Editing a nanobody against a blue copper domain protein

The target was a blue (type 1) copper domain protein from Alcanivorax.

Target sequence: MAAGSALRQAGTLEPLTLQYDGQWQPQTITLPEQAARRLTLVNHSNDWHLMALGSETSLRDQALMHRLMPDLRKDFPNTRLLEAGGQATLDWRFDEPGHFAMRCMRPDHQDREAPLLITVKGPAGARR

Starting nanobody, numbered sequentially along the chain: QVQLQESGGGLVQPGGSLRLSCAASGLTFRIQAVGWFRQAPGKEREFVAMIRSSDGSTDYADSVKGRFTISRDNGKNTVYLQMDSLKPEDTAVYYCAAVIKIGYDGGYPIYGVSWGQGTQVTVSS

This is the structural model for those sequences.
Amino acid sequence: MAAGSALRQAGTLEPLTLQYDGQWQPQTITLPEQAARRLTLVNHSNDWHLMALGSETSLRDQALMHRLMPDLRKDFPNTRLLEAGGQATLDWRFDEPGHFAMRCMRPDHQDREAPLLITVKGPAGARR
Amino acid sequence: QVQLQESGGGLVQPGGSLRLSCAASGLTFRIQAVGWFRQAPGKEREFVAMIRSSDGSTDYADSVKGRFTISRDNGKNTVYLQMDSLKPEDTAVYYCAAVIKIGYDGGYPIYGVSWGQGTQVTVSS
Repeated sequence: MAAGSALRQAGTLEPLTLQYDGQWQPQTITLPEQAARRLTLVNHSNDWHLMALGSETSLRDQALMHRLMPDLRKDFPNTRLLEAGGQATLDWRFDEPGHFAMRCMRPDHQDREAPLLITVKGPAGARR
Repeated sequence: QVQLQESGGGLVQPGGSLRLSCAASGLTFRIQAVGWFRQAPGKEREFVAMIRSSDGSTDYADSVKGRFTISRDNGKNTVYLQMDSLKPEDTAVYYCAAVIKIGYDGGYPIYGVSWGQGTQVTVSS
């Protein structure tokens, strides 16, 4: 699973719009640890996508689940179905420093579509 | 917890056959689907075949269609991969994996993956 937690902090989430048309705009983002965002995912492409947010390890496991259980389109809290030309909202808190991505979980898309790359910064001096 | 144990790997000549077994134990009623994956040296792990617990439906990677058959024996909690017409490119460590329904969060099901330890299949050229 992605290293996120339920949002318990009351208040307005800072919005962040991410646009997809075969590539993400922006293609990379950097966030401070504990950042909480209302991610608006906008699909300008002609195909539907099952976009999931997580670490590379968690996304690899999730992709296997979707390969084995193709009916699991909306059963993951880190995942949103984007219809062609549509959009969806994902409210997320990045609890841990690290490297995360947004990837489509459709089996036919995984090696062919560039992910959104997300770096969550840790304390000064931490290099992995 | 669900535990998976593969068996049946070995050395075989091109054109030969092997049958792999994936025996499940523990809370096997939680298993929603079982799949076979393989990883050749220096390559990414790849999907081979799957069988869904609910209706027994199957799917196969294009590279193995017509040569490999996935099946199950519900009485033994075992899924099989019959591999026929084996080729040197089928050489890999073969893993079974199960999608497990582990609970609910806010009324939505939560799933996990359980992996076996792997079994080596070698097709000599």

Every structure and binding effect described here was predicted by computation, not measured.

The first variant was R52T+Y111L. The binder's Arg52, in CDR2, grazed the target's Pro70 and Asp71, while Tyr111, in CDR3, rested against the target's Leu72. This variant was predicted to bind far worse than the starting sequence. No reliable pose emerged. Losing either the long cationic side chain or the aromatic ring could have been responsible.

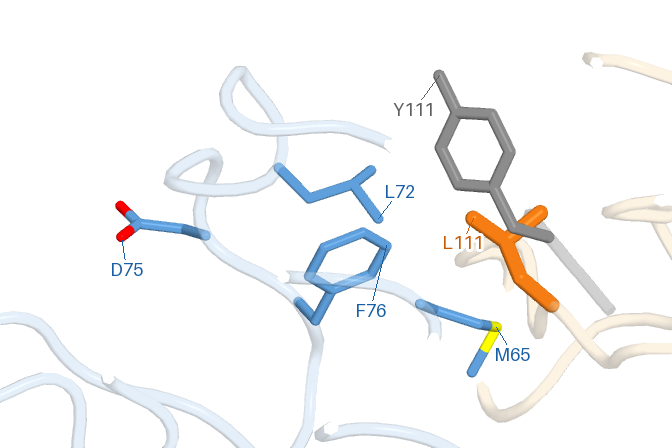
Y111L near the target's Met65, Leu72, Asp75 and Phe76, with the old side chain gray, the new one orange and target residues blue. Each close-up shows one of several predicted models, with close polar atoms joined by dashes; the discussion ignores those that don't recur across predictions.

Q32Y+A33F changed two CDR1 residues, both lying against the target's Met69, with Ala33 also touching its Leu68. Modeling suggested that the binder lost much of its affinity. Its placement became uncertain, perhaps because two aromatic rings overfilled a close contact.

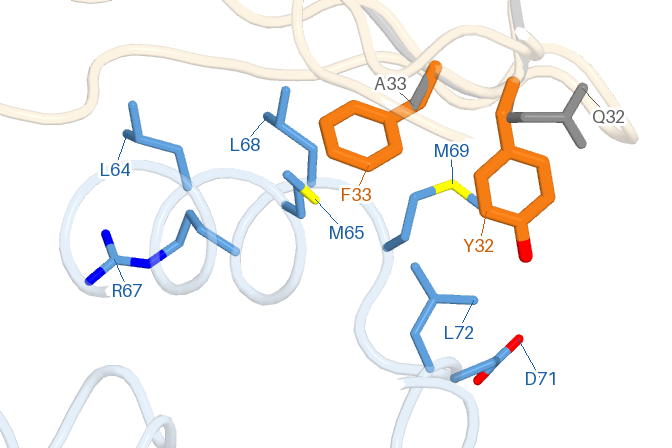
Q32Y+A33F overlaid on the parent pose, near the target's Leu68, Met69 and surrounding residues.

A33P+G35T replaced the same alanine along with Gly35, a CDR1 residue that brushed the target's Leu68. One would expect this variant to bind much more weakly than the parent sequence. It could not be docked convincingly. Proline may have distorted the backbone, or threonine may have needed room that only glycine left.

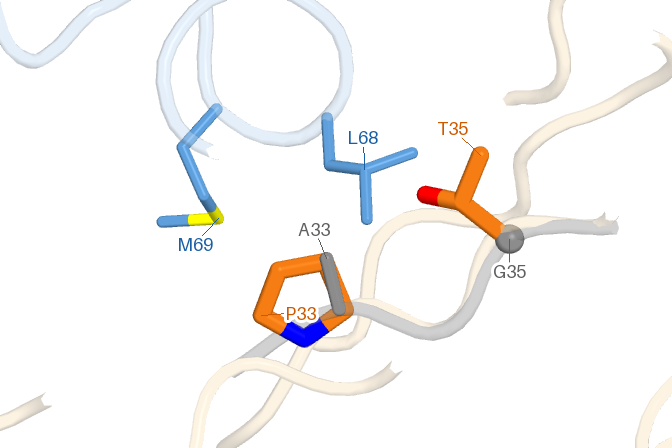
A33P+G35T overlaid on the parent pose, beside the target's Leu68 and Met69.

A33V+G35V put valine at both of these positions facing the target's Leu68. This form was predicted to grip the target far less tightly. Again, the complex was poorly defined. Valine matches leucine chemically, so size or branching seemed the likelier problem, though neither edit was tested alone.

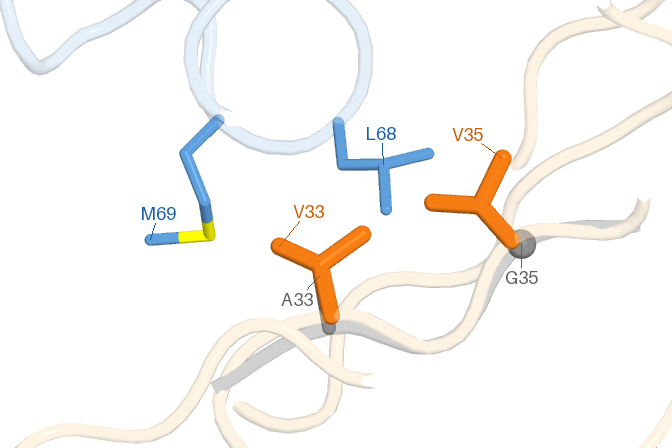
A33V+G35V overlaid on the parent pose, beside the target's Leu68 and Met69.

V99I+G103D altered CDR3, where Val99 nestled against the target's Met65, Leu68 and Met69, and Gly103 made no lasting contact. Relative to the parent sequence, the modeled interaction was neither stronger nor weaker. Ile99 kept the same partners, Asp103 found none, and the binder's Tyr111 gained a hydrogen bond to the target's Asp75. An extra carbon at position 99 seemed tolerable, but the edits were not kept.

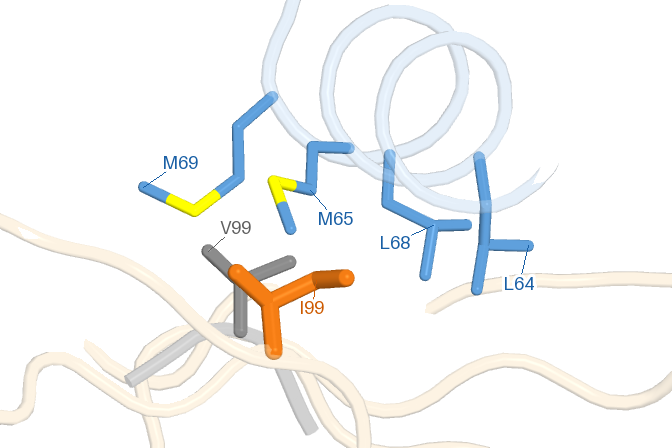
V99I among the target's Leu64, Met65, Leu68 and Met69.

D55G+Y111F replaced Asp55, a CDR2 residue with no steady partner, and Tyr111, which lay against the target's Leu72. The pair was expected to improve binding, and it became the parent sequence. Gly55 stayed out of contact, but Phe111 touched the target's Met65 and Phe76 as well as Leu72, and the binder's Arg52 settled against the target's Met69. Without its hydroxyl, the ring plausibly fitted this nonpolar patch better, although D55G may also have contributed.

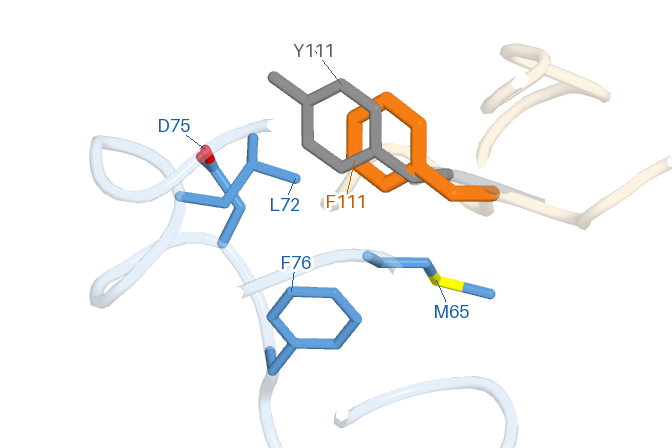
Y111F among the target's Met65, Leu72, Asp75 and Phe76.

A33Q changed only the CDR1 alanine that sat against the target's Leu68 and Met69. The variant was predicted to bind far worse. No dependable pose was found. This single edit, together with the proline, valine and phenylalanine variants, suggested that position 33 had little room beyond a methyl group.

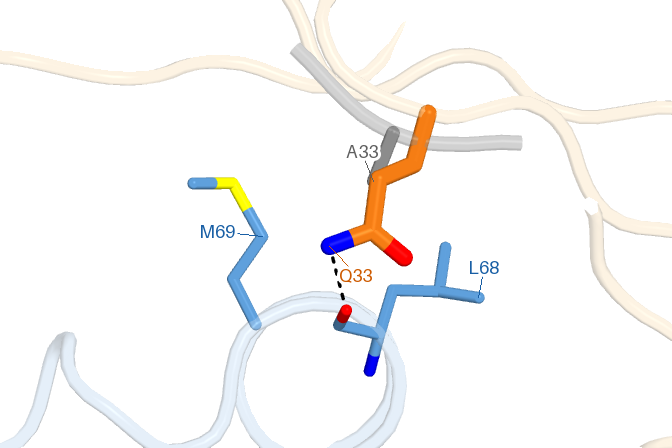
A33Q beside the target's Leu68 and Met69.

Q32N+Y108N shortened Gln32, which touched the target's Met69, and replaced Tyr108 in CDR3, which lay against the target's Arg8, Asp75 and Pro77 and hydrogen-bonded to that arginine. Modeling suggested that the binder lost affinity. Asn32 still reached Met69, whereas Asn108 only skimmed Pro77. The loss of tyrosine's broad ring was therefore the likelier cause.

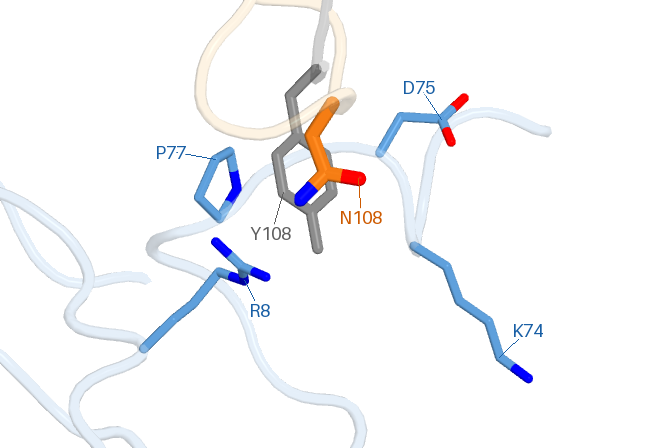
Y108N near the target's Arg8, Lys74, Asp75 and Pro77.

D59W replaced the CDR2 aspartate that formed a salt bridge with the target's Arg67. One would expect this variant to bind far more weakly than the parent sequence. Its position on the target was unresolved. Tryptophan cannot supply the negative charge that complements arginine, and its bulk may have added to the cost.

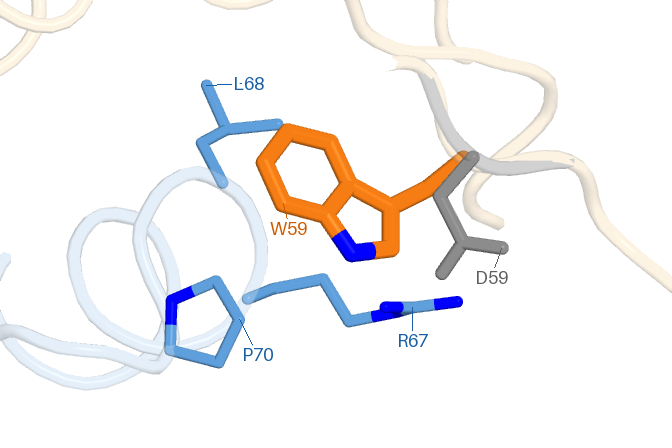
D59W overlaid on the parent pose, near the target's Arg67, Leu68 and Pro70.

A97Y+F111M changed two CDR3 residues: Ala97, in light contact with the target's Leu64 and Leu68, and Phe111, set against its Met65, Leu72 and Phe76. The computed grip of this form was much looser. No convincing complex formed. Tyrosine may have been too large at position 97, and methionine, like leucine earlier, may have been a poor substitute for a flat ring at 111.

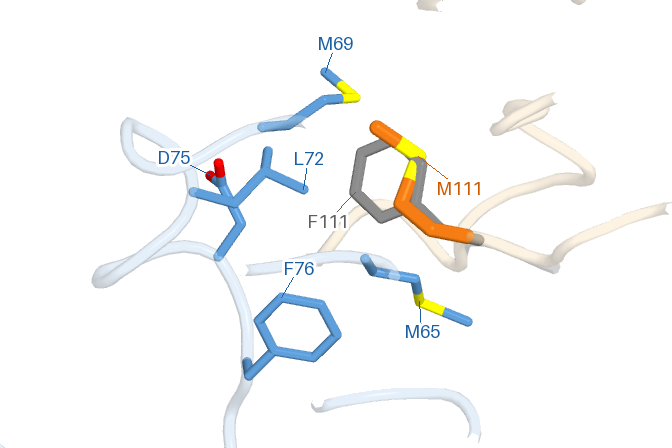
F111M overlaid on the parent pose, near the target's Met65, Met69, Leu72, Asp75 and Phe76.

M50I+G112S replaced Met50 in CDR2, which leaned on the target's Leu68, and Gly112 in CDR3, which grazed its Met65. Relative to the parent sequence, the predicted interaction was far weaker. The pose was unreliable. Isoleucine branches near the backbone and may not have followed methionine's path to Leu68, but this variant could not separate the two edits.

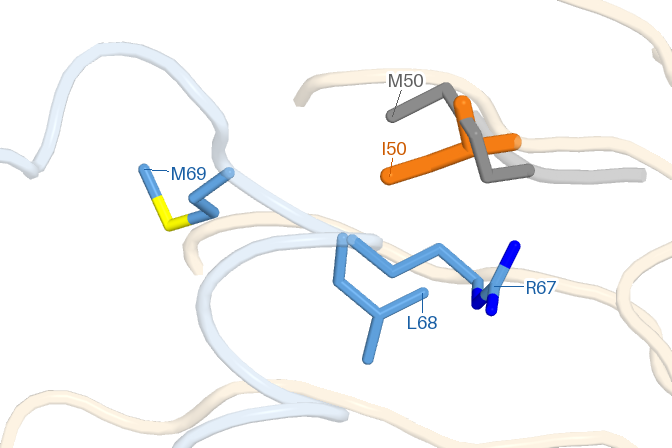
M50I near the target's Arg67, Leu68 and Met69.

V99M lengthened the CDR3 side chain lodged against the target's Met65, Leu68 and Met69. The edit was expected to weaken binding greatly. The binder had no well-defined placement. Since isoleucine had been tolerated, this site apparently preferred a compact, beta-branched side chain to a long, flexible one.

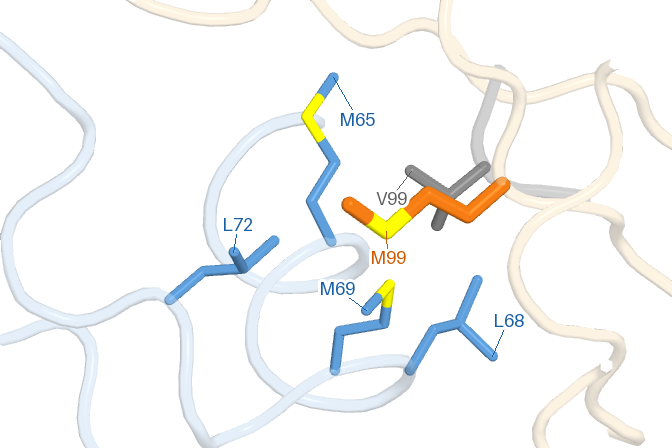
V99M among the target's Met65, Leu68, Met69 and Leu72.

G106A+P109L altered CDR3 at Gly106, which had no stable contact, and Pro109, which rested on the target's Asp75. The variant was predicted to bind far worse. Ala106 remained without a partner, and Leu109 only brushed Asp75. So small a contact change hardly explained so large a drop; the glycine, the proline or both may have maintained the loop's shape.

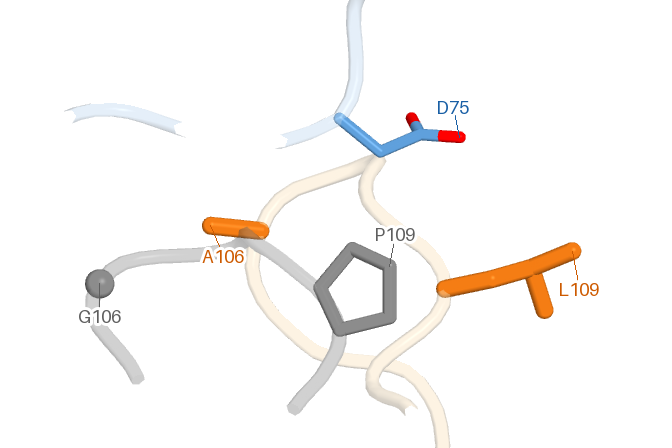
G106A+P109L with the target's Asp75.

A97L enlarged the CDR3 alanine that only just reached the target's Leu64 and Leu68. Modeling suggested that the binder gained affinity, and the edit was carried forward. Leu97 packed against Leu64, and the binder's Val113 gained contact with the target's Asp61. Leucine probably filled spare space beside the target helix, with less bulk than the tyrosine tried earlier.

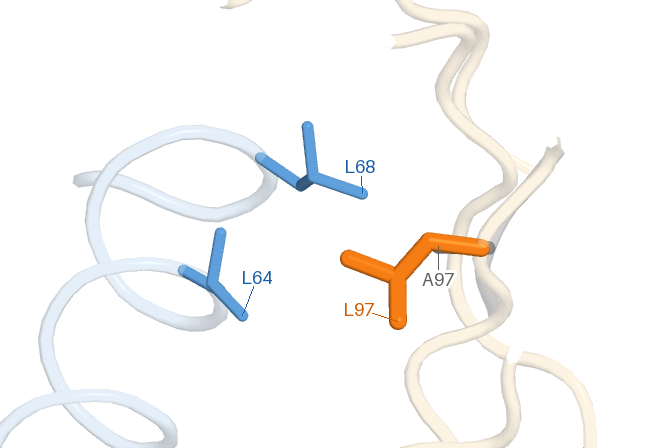
A97L beside the target's Leu64 and Leu68.

D105G+G112S changed CDR3 at Asp105, which lacked a steady contact, and Gly112, which skimmed the target's Met65. One would expect this variant to bind more tightly, and it became the parent sequence. Gly105 had no partner and Ser112 still only skimmed Met65, so the contacts did not explain the gain. Serine's acceptance here did make M50I the likelier cause of the loss with M50I+G112S.

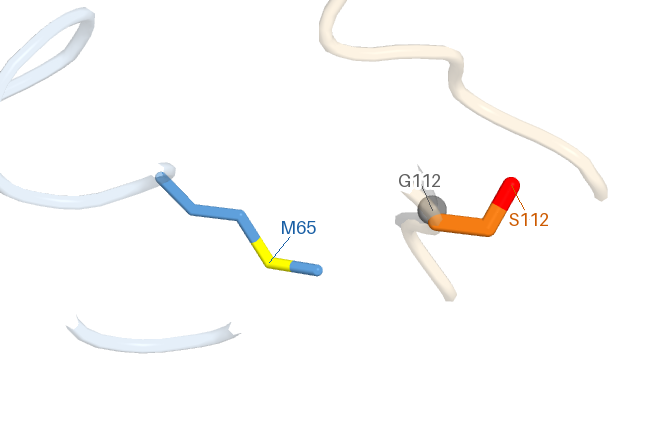
G112S beside the target's Met65.

Y108N+P109K replaced neighbors in CDR3: Tyr108, now lying across the target's Asp75, Phe76 and Pro77, and Pro109, against its Asp75. This form was predicted to grip the target less tightly. Asn108 made only glancing contacts with the target's Ser5, Ala6 and Pro77, and Lys109 formed no lasting contact despite its charge being opposite to that of Asp75. The ring's surface and the proline's rigidity may both have been missed.

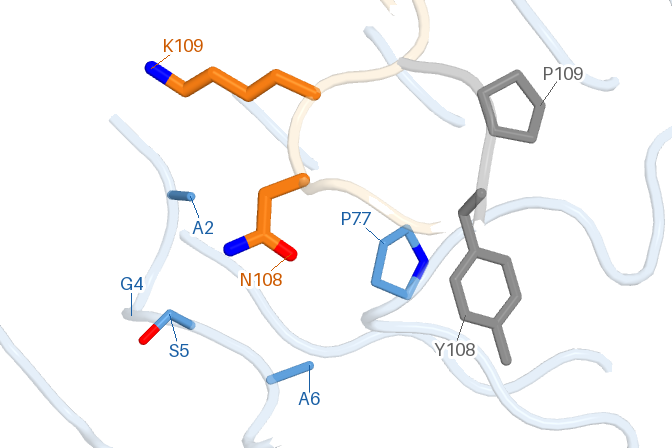
Y108N+P109K, with the parent binder overlaid on the variant's pose, near the target's Ala2, Gly4, Ser5, Ala6 and Pro77.

V34L+D59L changed Val34 in CDR1, which brushed the target's Leu68, and Asp59, the salt-bridge partner of its Arg67. Relative to the parent sequence, the modeled interaction was much weaker. No trustworthy pose was obtained. As with D59W, removing the charge was a plausible cause, though V34L could have played a part.

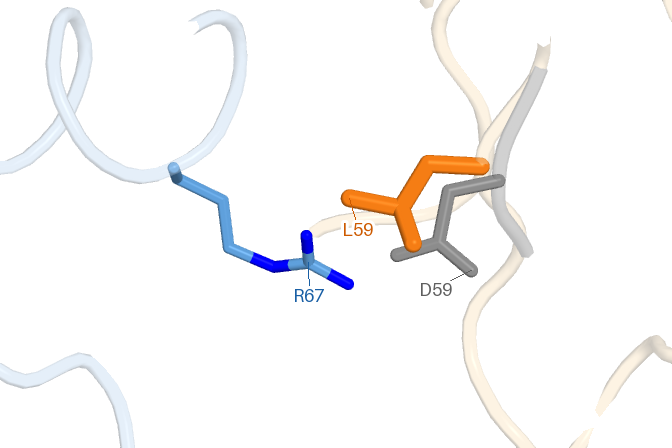
D59L overlaid on the parent pose, beside the target's Arg67.

G35L+S112E enlarged Gly35 in CDR1 and Ser112 in CDR3, which lightly touched the target's Leu68 and Met65, respectively. The pair was expected to weaken binding severely. The complex could not be modeled with confidence. Leucine may have crowded Leu68, as suspected for threonine and valine at position 35, and glutamate may have put a charge too near a nonpolar surface.

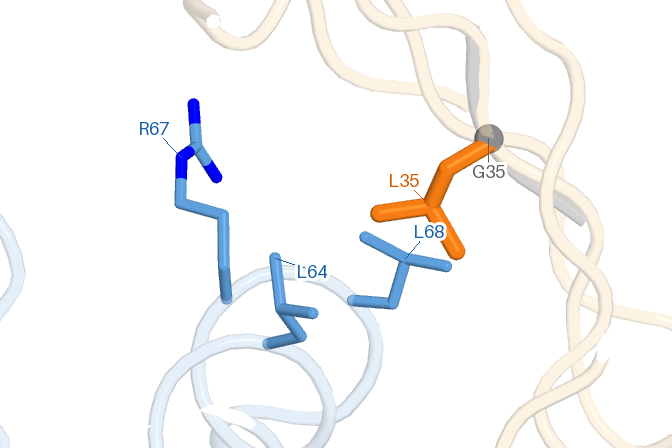
G35L overlaid on the parent pose, near the target's Leu64, Arg67 and Leu68.

The best design overall carried D55G+A97L+D105G+Y111F+G112S. It was predicted to bind far better than the starting nanobody, with a confidently modeled interface.

Final sequence: QVQLQESGGGLVQPGGSLRLSCAASGLTFRIQAVGWFRQAPGKEREFVAMIRSSGGSTDYADSVKGRFTISRDNGKNTVYLQMDSLKPEDTAVYYCLAVIKIGYGGGYPIFSVSWGQGTQVTVSS

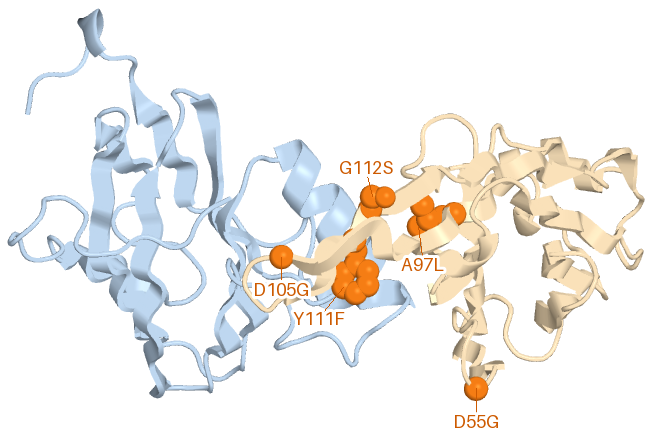
The final complex, with the target pale blue, the binder pale orange and the side chains that differ from the start as orange spheres.

The predictions favored a binder that closely covered the target's nonpolar helical residues Leu64, Met65 and Leu68, along with the adjoining Met69. On the binder, that meant a small Ala33, a beta-branched valine or isoleucine at 99 and leucine at 97. Met50, Val113 and the framework residues Phe37, Phe47 and Trp115 completed this surface. Beside it, the favored design had phenylalanine at 111 against the target's Met65, Leu72 and Phe76, and Tyr108 and Pro109 along the target loop from Asp75 to Pro77. Two salt bridges joined the binder's Asp59 to the target's Arg67 and the binder's Arg52 to the target's Asp71.

The clearest things to avoid, judging from single edits, were a larger side chain at binder position 33, methionine at 99 and a bulky, uncharged replacement for Asp59. Paired edits also argued, less directly, against enlarging Gly35, replacing Met50 or Pro109, and losing the aromatic rings at 108 and 111. Added hydrophobic bulk was predicted to help only where there seemed to be room for it, as beside the target's Leu64.